Tuning a minibinder against a Paenibacillus DUF6188 protein

The target was a DUF6188 family protein from Paenibacillus, or possibly one domain of it. The site was a set of strands and flanking loops, mostly near its C-terminal end. All structures and binding effects here came from computation, and none was measured.

Target sequence: MQRNTSNINFVSVIGQKVNEINRMYPILILDDGHLTIECPWRLRKGNRVIVGQPETKIEDKKDKAFLEFEEALVGNTIKDIIHYEDISDLSVAFDGDVYLDLFHDSSWYEGWQLQGPGSFFVVSTPGGGYSHWKED

The 90-residue starting binder: MSRRQELYHRLLPILREFHRELRDAILAGEVPDEEVAAFFAERDPGIDALLEAEGIDYIRVEQDGRRYYLVFYNAAEEEVGRLRLPGFDR

Structure prediction before any mutation:
Amino acid sequence: MQRNTSNINFVSVIGQKVNEINRMYPILILDDGHLTIECPWRLRKGNRVIVGQPETKIEDKKDKAFLEFEEALVGNTIKDIIHYEDISDLSVAFDGDVYLDLFHDSSWYEGWQLQGPGSFFVVSTPGGGYSHWKED
Amino acid sequence: MSRRQELYHRLLPILREFHRELRDAILAGEVPDEEVAAFFAERDPGIDALLEAEGIDYIRVEQDGRRYYLVFYNAAEEEVGRLRLPGFDR
């Protein structure tokens, strides 16, 4: 099944580096912006899943899971972003054949928020919609 | 938090609570484009101040295929943002 991609222009976010990660949600802190993740996610390298959100929910695995997540992403650069129009899943491609997939899964809660330079802002909204503000 | 993020956070509870009312009125043609902002301001008066502060002149309900959006325009009639309205797909 082919999925519709949205027409959001991510040019101001593409090329930014992940400077640090807050494990709480998690949050990727970018050069000028951030990506807050409050939904299921997986990190891939090529066709292999490296780590996903379930590992961070297991007490004796969560530190290693976050270390793998951080090792892949801190210092890495965003190469492309695909936002899927109908249900607001997000796929973020980085250098090194690394991908972070976000899955909006709530009828009640937001899933993810992407803040870029200036007024650029996208949030996946309850039910799988989204709100987008253009860079001013 | 930016004023545009604050605007979104103020719109969301209204959309959640009054989703069916707004959807039914829009689909019946009972809410003209120029009254969309008023619908929100009647339920949260602070929205008018945020719209003005961000240079948002009006809000339109727009359709693209089966999808509906609230689209925010400045005084130059340029789109500055939008919010997809889930559950309006028909």

The first mutant was R84E, in the binder's third strand. The starting design had no reliable placement on the target, so R84 had no contacts to assign. Honestly, R84E looked like an improvement in predicted binding, and it became the working design. E84 lay against target G129 and made a backbone-to-backbone hydrogen bond with Y130. Arginine could make that bond too, so the contacts did not explain the preference for glutamate.

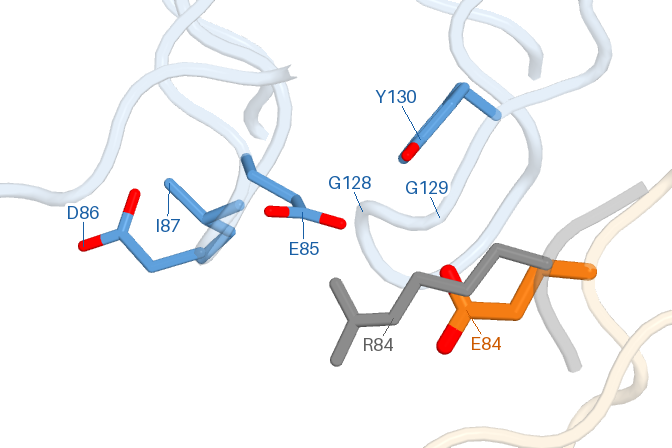
R84E, with the old side chain gray, the new one orange, and target E85, D86, I87, G128, G129 and Y130 blue. Dashes in these pictures mark polar contacts in a single prediction; the text goes by what most predictions agree on, which may be fewer bonds.

G81A added a methyl group in the same strand, where glycine had grazed target H132 and W133. In terms of predicted binding, it made the binder far inferior to the working design. No dependable binding mode remained, perhaps because there was no room for a side chain.

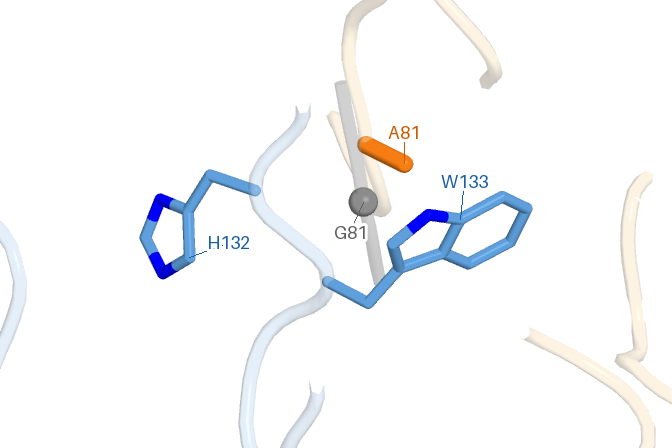
G81A beside target H132 and W133.

R4E reversed a charge in the first helix. R4 had rested on target S119 and W133, hydrogen-bonded to the K134 backbone and formed a salt bridge with D136. The change strongly disfavored modelled binding. The binder lost its defined position, plausibly because an acid now faced D136.

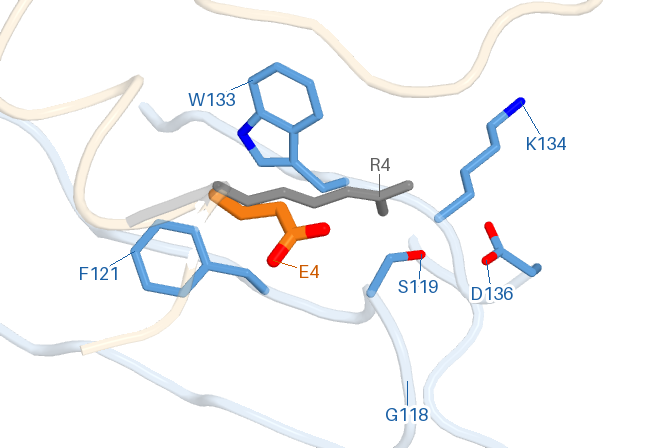
R4E among target S119, F121, W133, K134 and D136.

R4K put lysine in place of that same arginine, next to target S119, W133, K134 and D136. This looked like a big step backward in the prediction, and R4 stayed. With no convincing complex for lysine either, I'd infer that positive charge was not enough, and that arginine's reach and flat, hydrogen-bonding guanidinium group mattered.

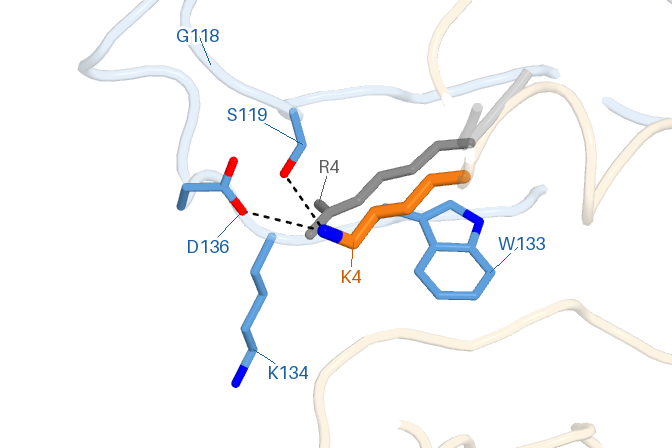
R4K among target S119, W133, K134 and D136.

V80D changed a third-strand residue whose backbone paired with target K134. For binding, the mutant was predicted to be far inferior, and it could not be placed with confidence. Aspartate suits strands much less than valine does, so it may have disturbed the pairing.

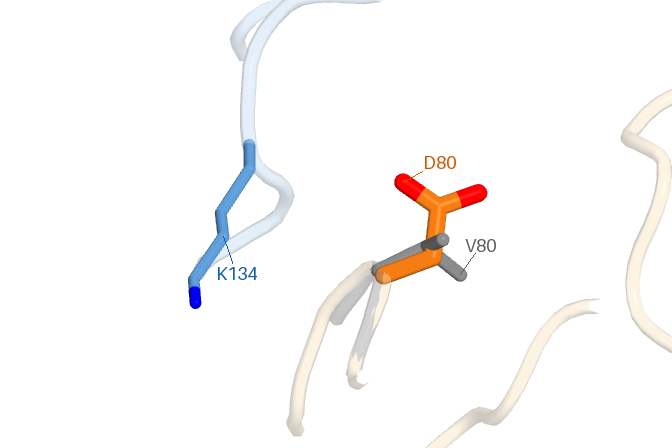
V80D laid onto the earlier design's pose, near target K134.

E54L removed an acid in the third helix that sat close to another acid, target D136. The change heavily disfavored computed binding and left the docking uncertain. Relieving repulsion would normally help, so the contacts did not explain this.

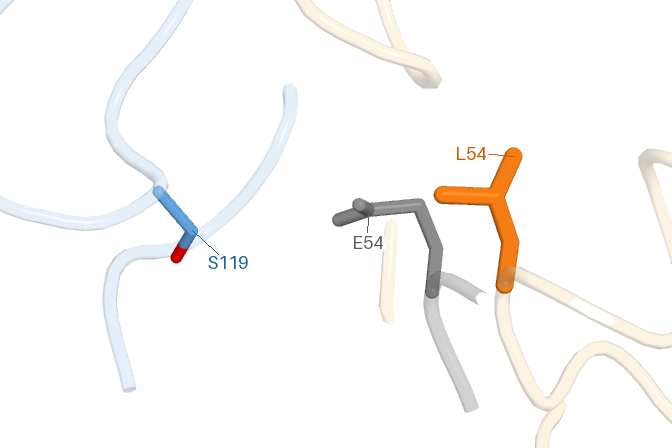
E54L with target S119.

L7A shortened a first-helix leucine that leaned on target W133. Frankly, predicted binding looked much worse. The binder had no settled position, probably because alanine was too small to cover the tryptophan ring.

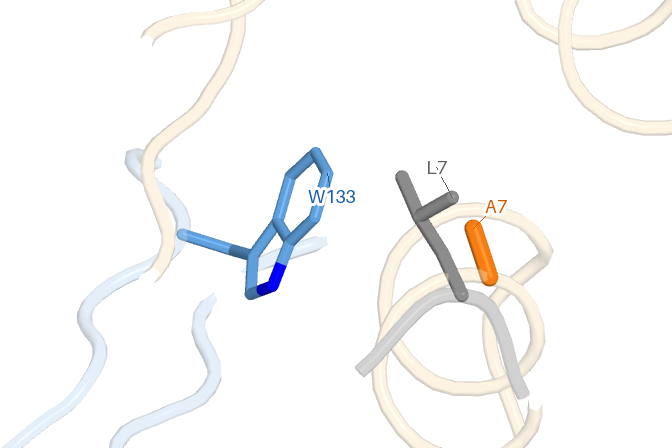
L7A beside target W133.

R67A trimmed a second-strand arginine that hydrogen-bonded to the backbone of target E85 and D86 and lay against D86. In modelled binding it was inferior to the working design. No trustworthy complex emerged, suggesting that the arginine helped hold this acidic loop at that stage.

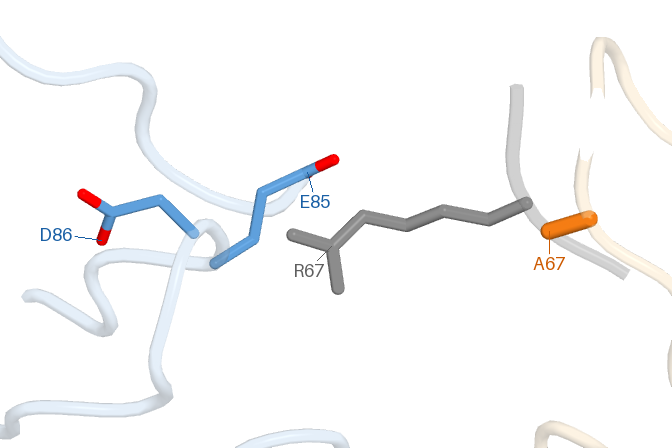
R67A beside target E85 and D86.

L83F put an aromatic ring in the third strand, where leucine had rested against target S131. It sharply disfavored binding in the prediction. The mutant found no clear place on the target, possibly because the larger, stiffer side chain crowded the paired strands.

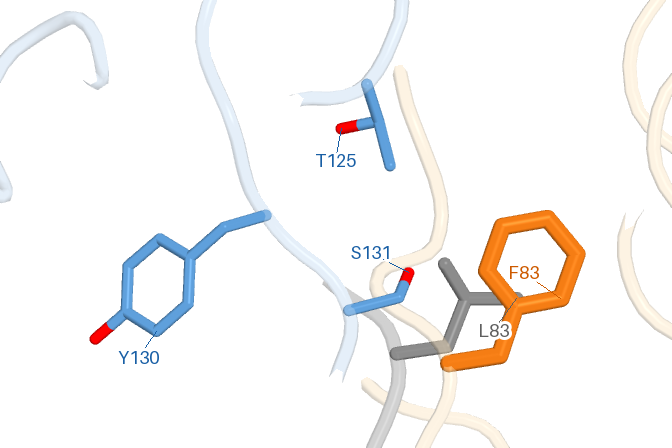
L83F near target T125, Y130 and S131.

E79G changed a binder loop residue that only brushed target K134. It looked like a step backward in computed binding, and the placement became unreliable. So light a contact explained little, though glycine may have loosened the approach to the third strand.

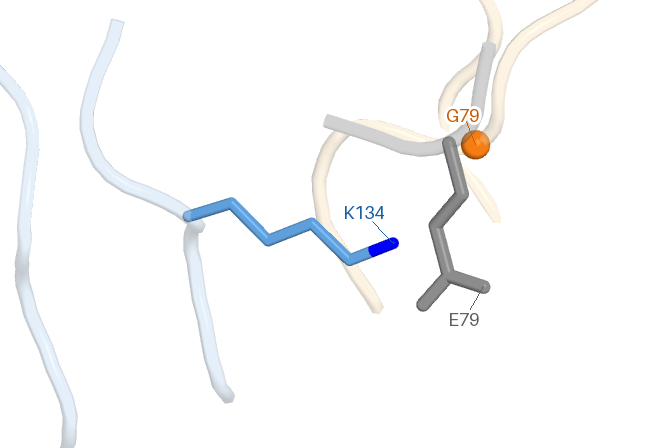
E79G near target K134.

I14V shortened a first-helix residue with no consistent target contact, in a working design that still carried only R84E. In terms of predicted binding it made the binder superior, and it was kept. V14 made no lasting contact either, and binder D64 now sat near the like-charged target E85. Neither observation accounted for the gain.

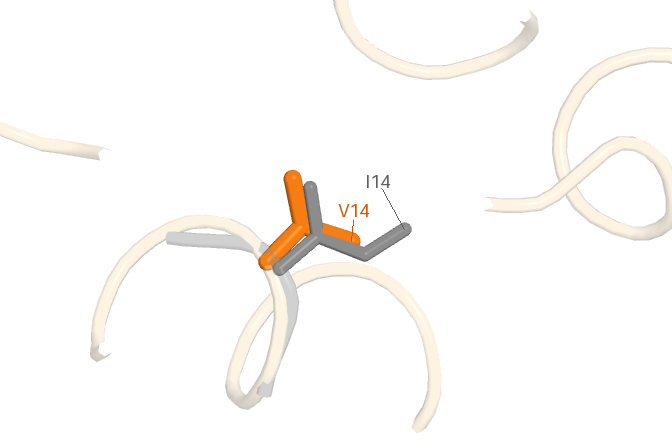
I14V, with no target residue close enough to draw.

R82N changed a third-strand residue that used its backbone to hydrogen-bond with target S131 and H132. It had a roughly neutral influence on expected binding, so R82 stayed. Asparagine kept both bonds, which probably explained the tolerance. Elsewhere, binder S2 gained a hydrogen bond to target Q115 and binder R4 a salt bridge to D136, while binder R67 stopped resting on target D86 and binder Y69 lost its contacts with E85 and Y130.

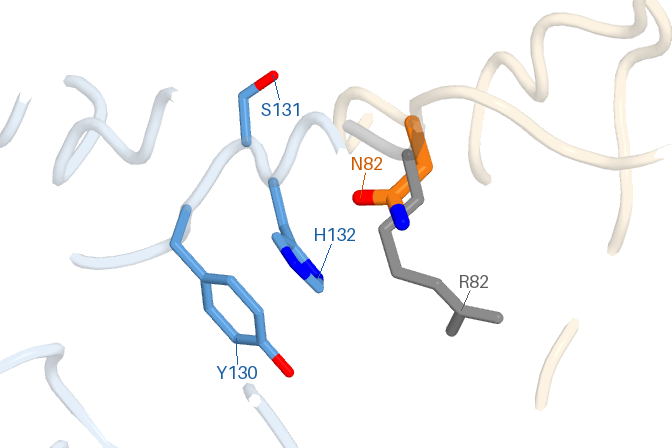
R82N alongside target Y130, S131 and H132.

L12M replaced a first-helix leucine that sat against target P126. The mutant looked like an improvement in modelled binding and was carried forward. M12 itself only skimmed target E110, but binder S2 gained a hydrogen bond to Q115. Binder R4 traded its bond to the target K134 backbone for one to the S119 backbone and settled onto F121. Binder Y8 lost touch with target S131, and binder D64 no longer sat near E85. Flexible methionine may have let the helix seat better.

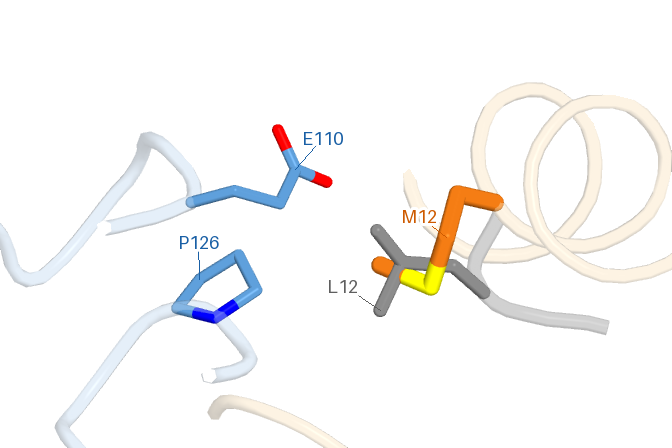
L12M with target E110 and P126.

Y8T exchanged a first-helix tyrosine for threonine. Y8 had hydrogen-bonded to target E110 and spread across E110, F121, V123 and T125. For binding, the mutant was predicted to be far inferior to the working design, and no well-defined complex remained. Threonine also has a hydroxyl, but it was probably too short to reach E110 or to cover that largely hydrophobic patch.

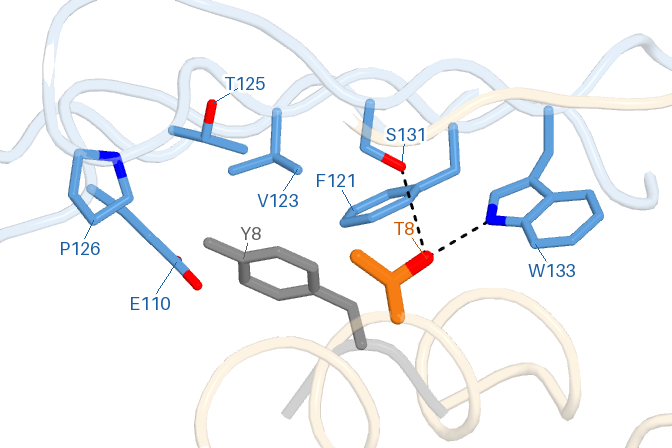
Y8T among target E110, F121, V123, T125, P126, S131 and W133.

L7Y placed tyrosine at the first-helix position where leucine lay on target W133. The change strongly disfavored computed binding, and L7 stayed. Y7 still touched W133 and binder R4 regained its bond to the target K134 backbone, but binder Q5 lost its hydrogen bond to target Q113. Together with L7A, this suggested a space suited to something of leucine's size, where tyrosine's bulk may have nudged the helix out of position.

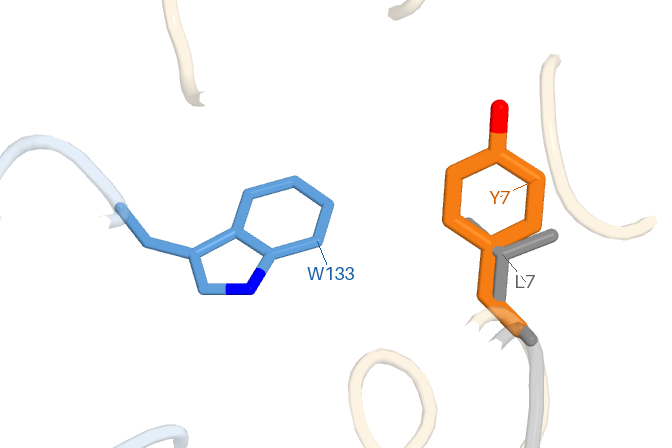
L7Y beside target W133.

P86R changed a proline in the loop after the binder's third strand, where it had touched target P126. Honestly, it looked like a step forward in predicted binding, and it joined the working design. Binder R86 hydrogen-bonded to the backbone of target D86, G127 and G128 and lay along G127, G128 and G129. A run of glycines leaves the backbone accessible, which likely suited a long side chain with several hydrogen-bond donors.

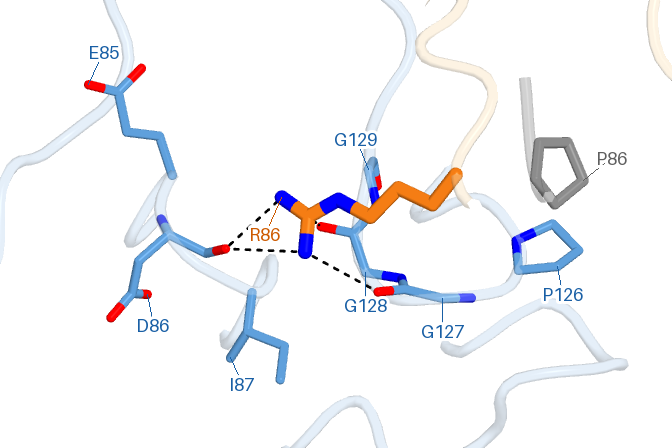
P86R among target E85, D86, I87, P126, G127, G128 and G129.

Q5Y replaced a first-helix glutamine that hydrogen-bonded to target Q113 and leaned on F121. In modelled binding it was on par with the working design, so Q5 stayed. Y5 kept both interactions and also pressed against Q113. Binder Y8 regained contact with target S131, and binder R67 touched E85 and bonded to its backbone. Meanwhile, binder S2 lost its bond to target Q115, and binder R4 lost both its bond to the S119 backbone and its contact with F121. The gains and losses may simply have cancelled.

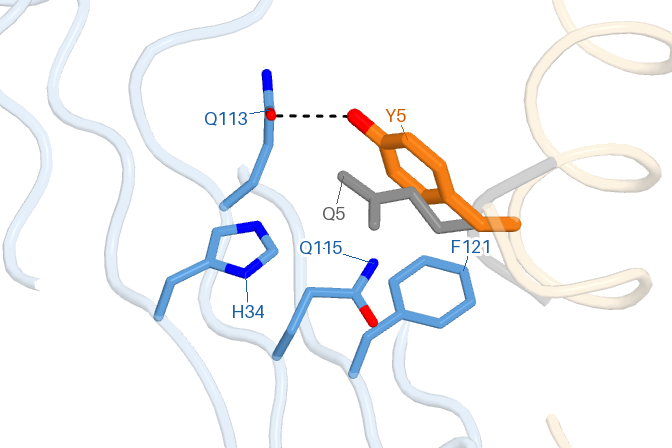
Q5Y with target H34, Q113, Q115 and F121.

The best design overall carried L12M, I14V, R84E and P86R. Its predicted binding was far better than that of the starting binder, and its interface was modelled with confidence.

Final sequence: MSRRQELYHRLMPVLREFHRELRDAILAGEVPDEEVAAFFAERDPGIDALLEAEGIDYIRVEQDGRRYYLVFYNAAEEEVGRLELRGFDR

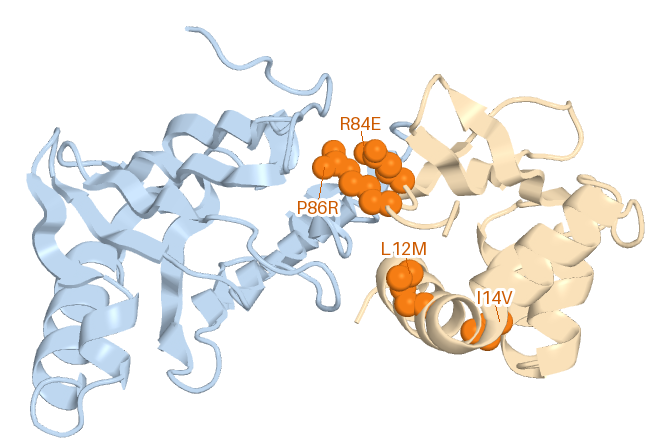
The whole final complex, with the target pale blue, the binder pale orange, and the side chains changed by L12M, I14V, R84E and P86R as orange spheres.

Taken together, the predictions favored a binder that held this target with one helix and one strand. On the helix, they favored arginine at position 4 among target S119, F121, W133 and D136, a medium-sized hydrophobic leucine at 7 on W133, and tyrosine at 8 reaching E110 across F121, V123 and T125. Position 5 accepted glutamine or tyrosine, both of which bonded to target Q113. Methionine at 12, which lay on target P126 in the final complex, and valine at 14 were preferred for less clear reasons. Binder S2, H9, R16, I56 and F72 also made contacts, but their importance was not tested.

Along the strand, the predictions favored backbone pairing of binder V80, R82 and E84 with target K134, H132 and Y130, followed by arginine at 86 against the target's glycine run. Position 82 tolerated asparagine, while position 84 did better with glutamate than arginine. The changes that cost the most predicted binding were glutamate or even lysine at 4, alanine or tyrosine at 7, threonine at 8, leucine at 54, aspartate at 80, and added bulk at 81 or 83. Removing the side chain at 67 or 79 was also disfavored, though less severely.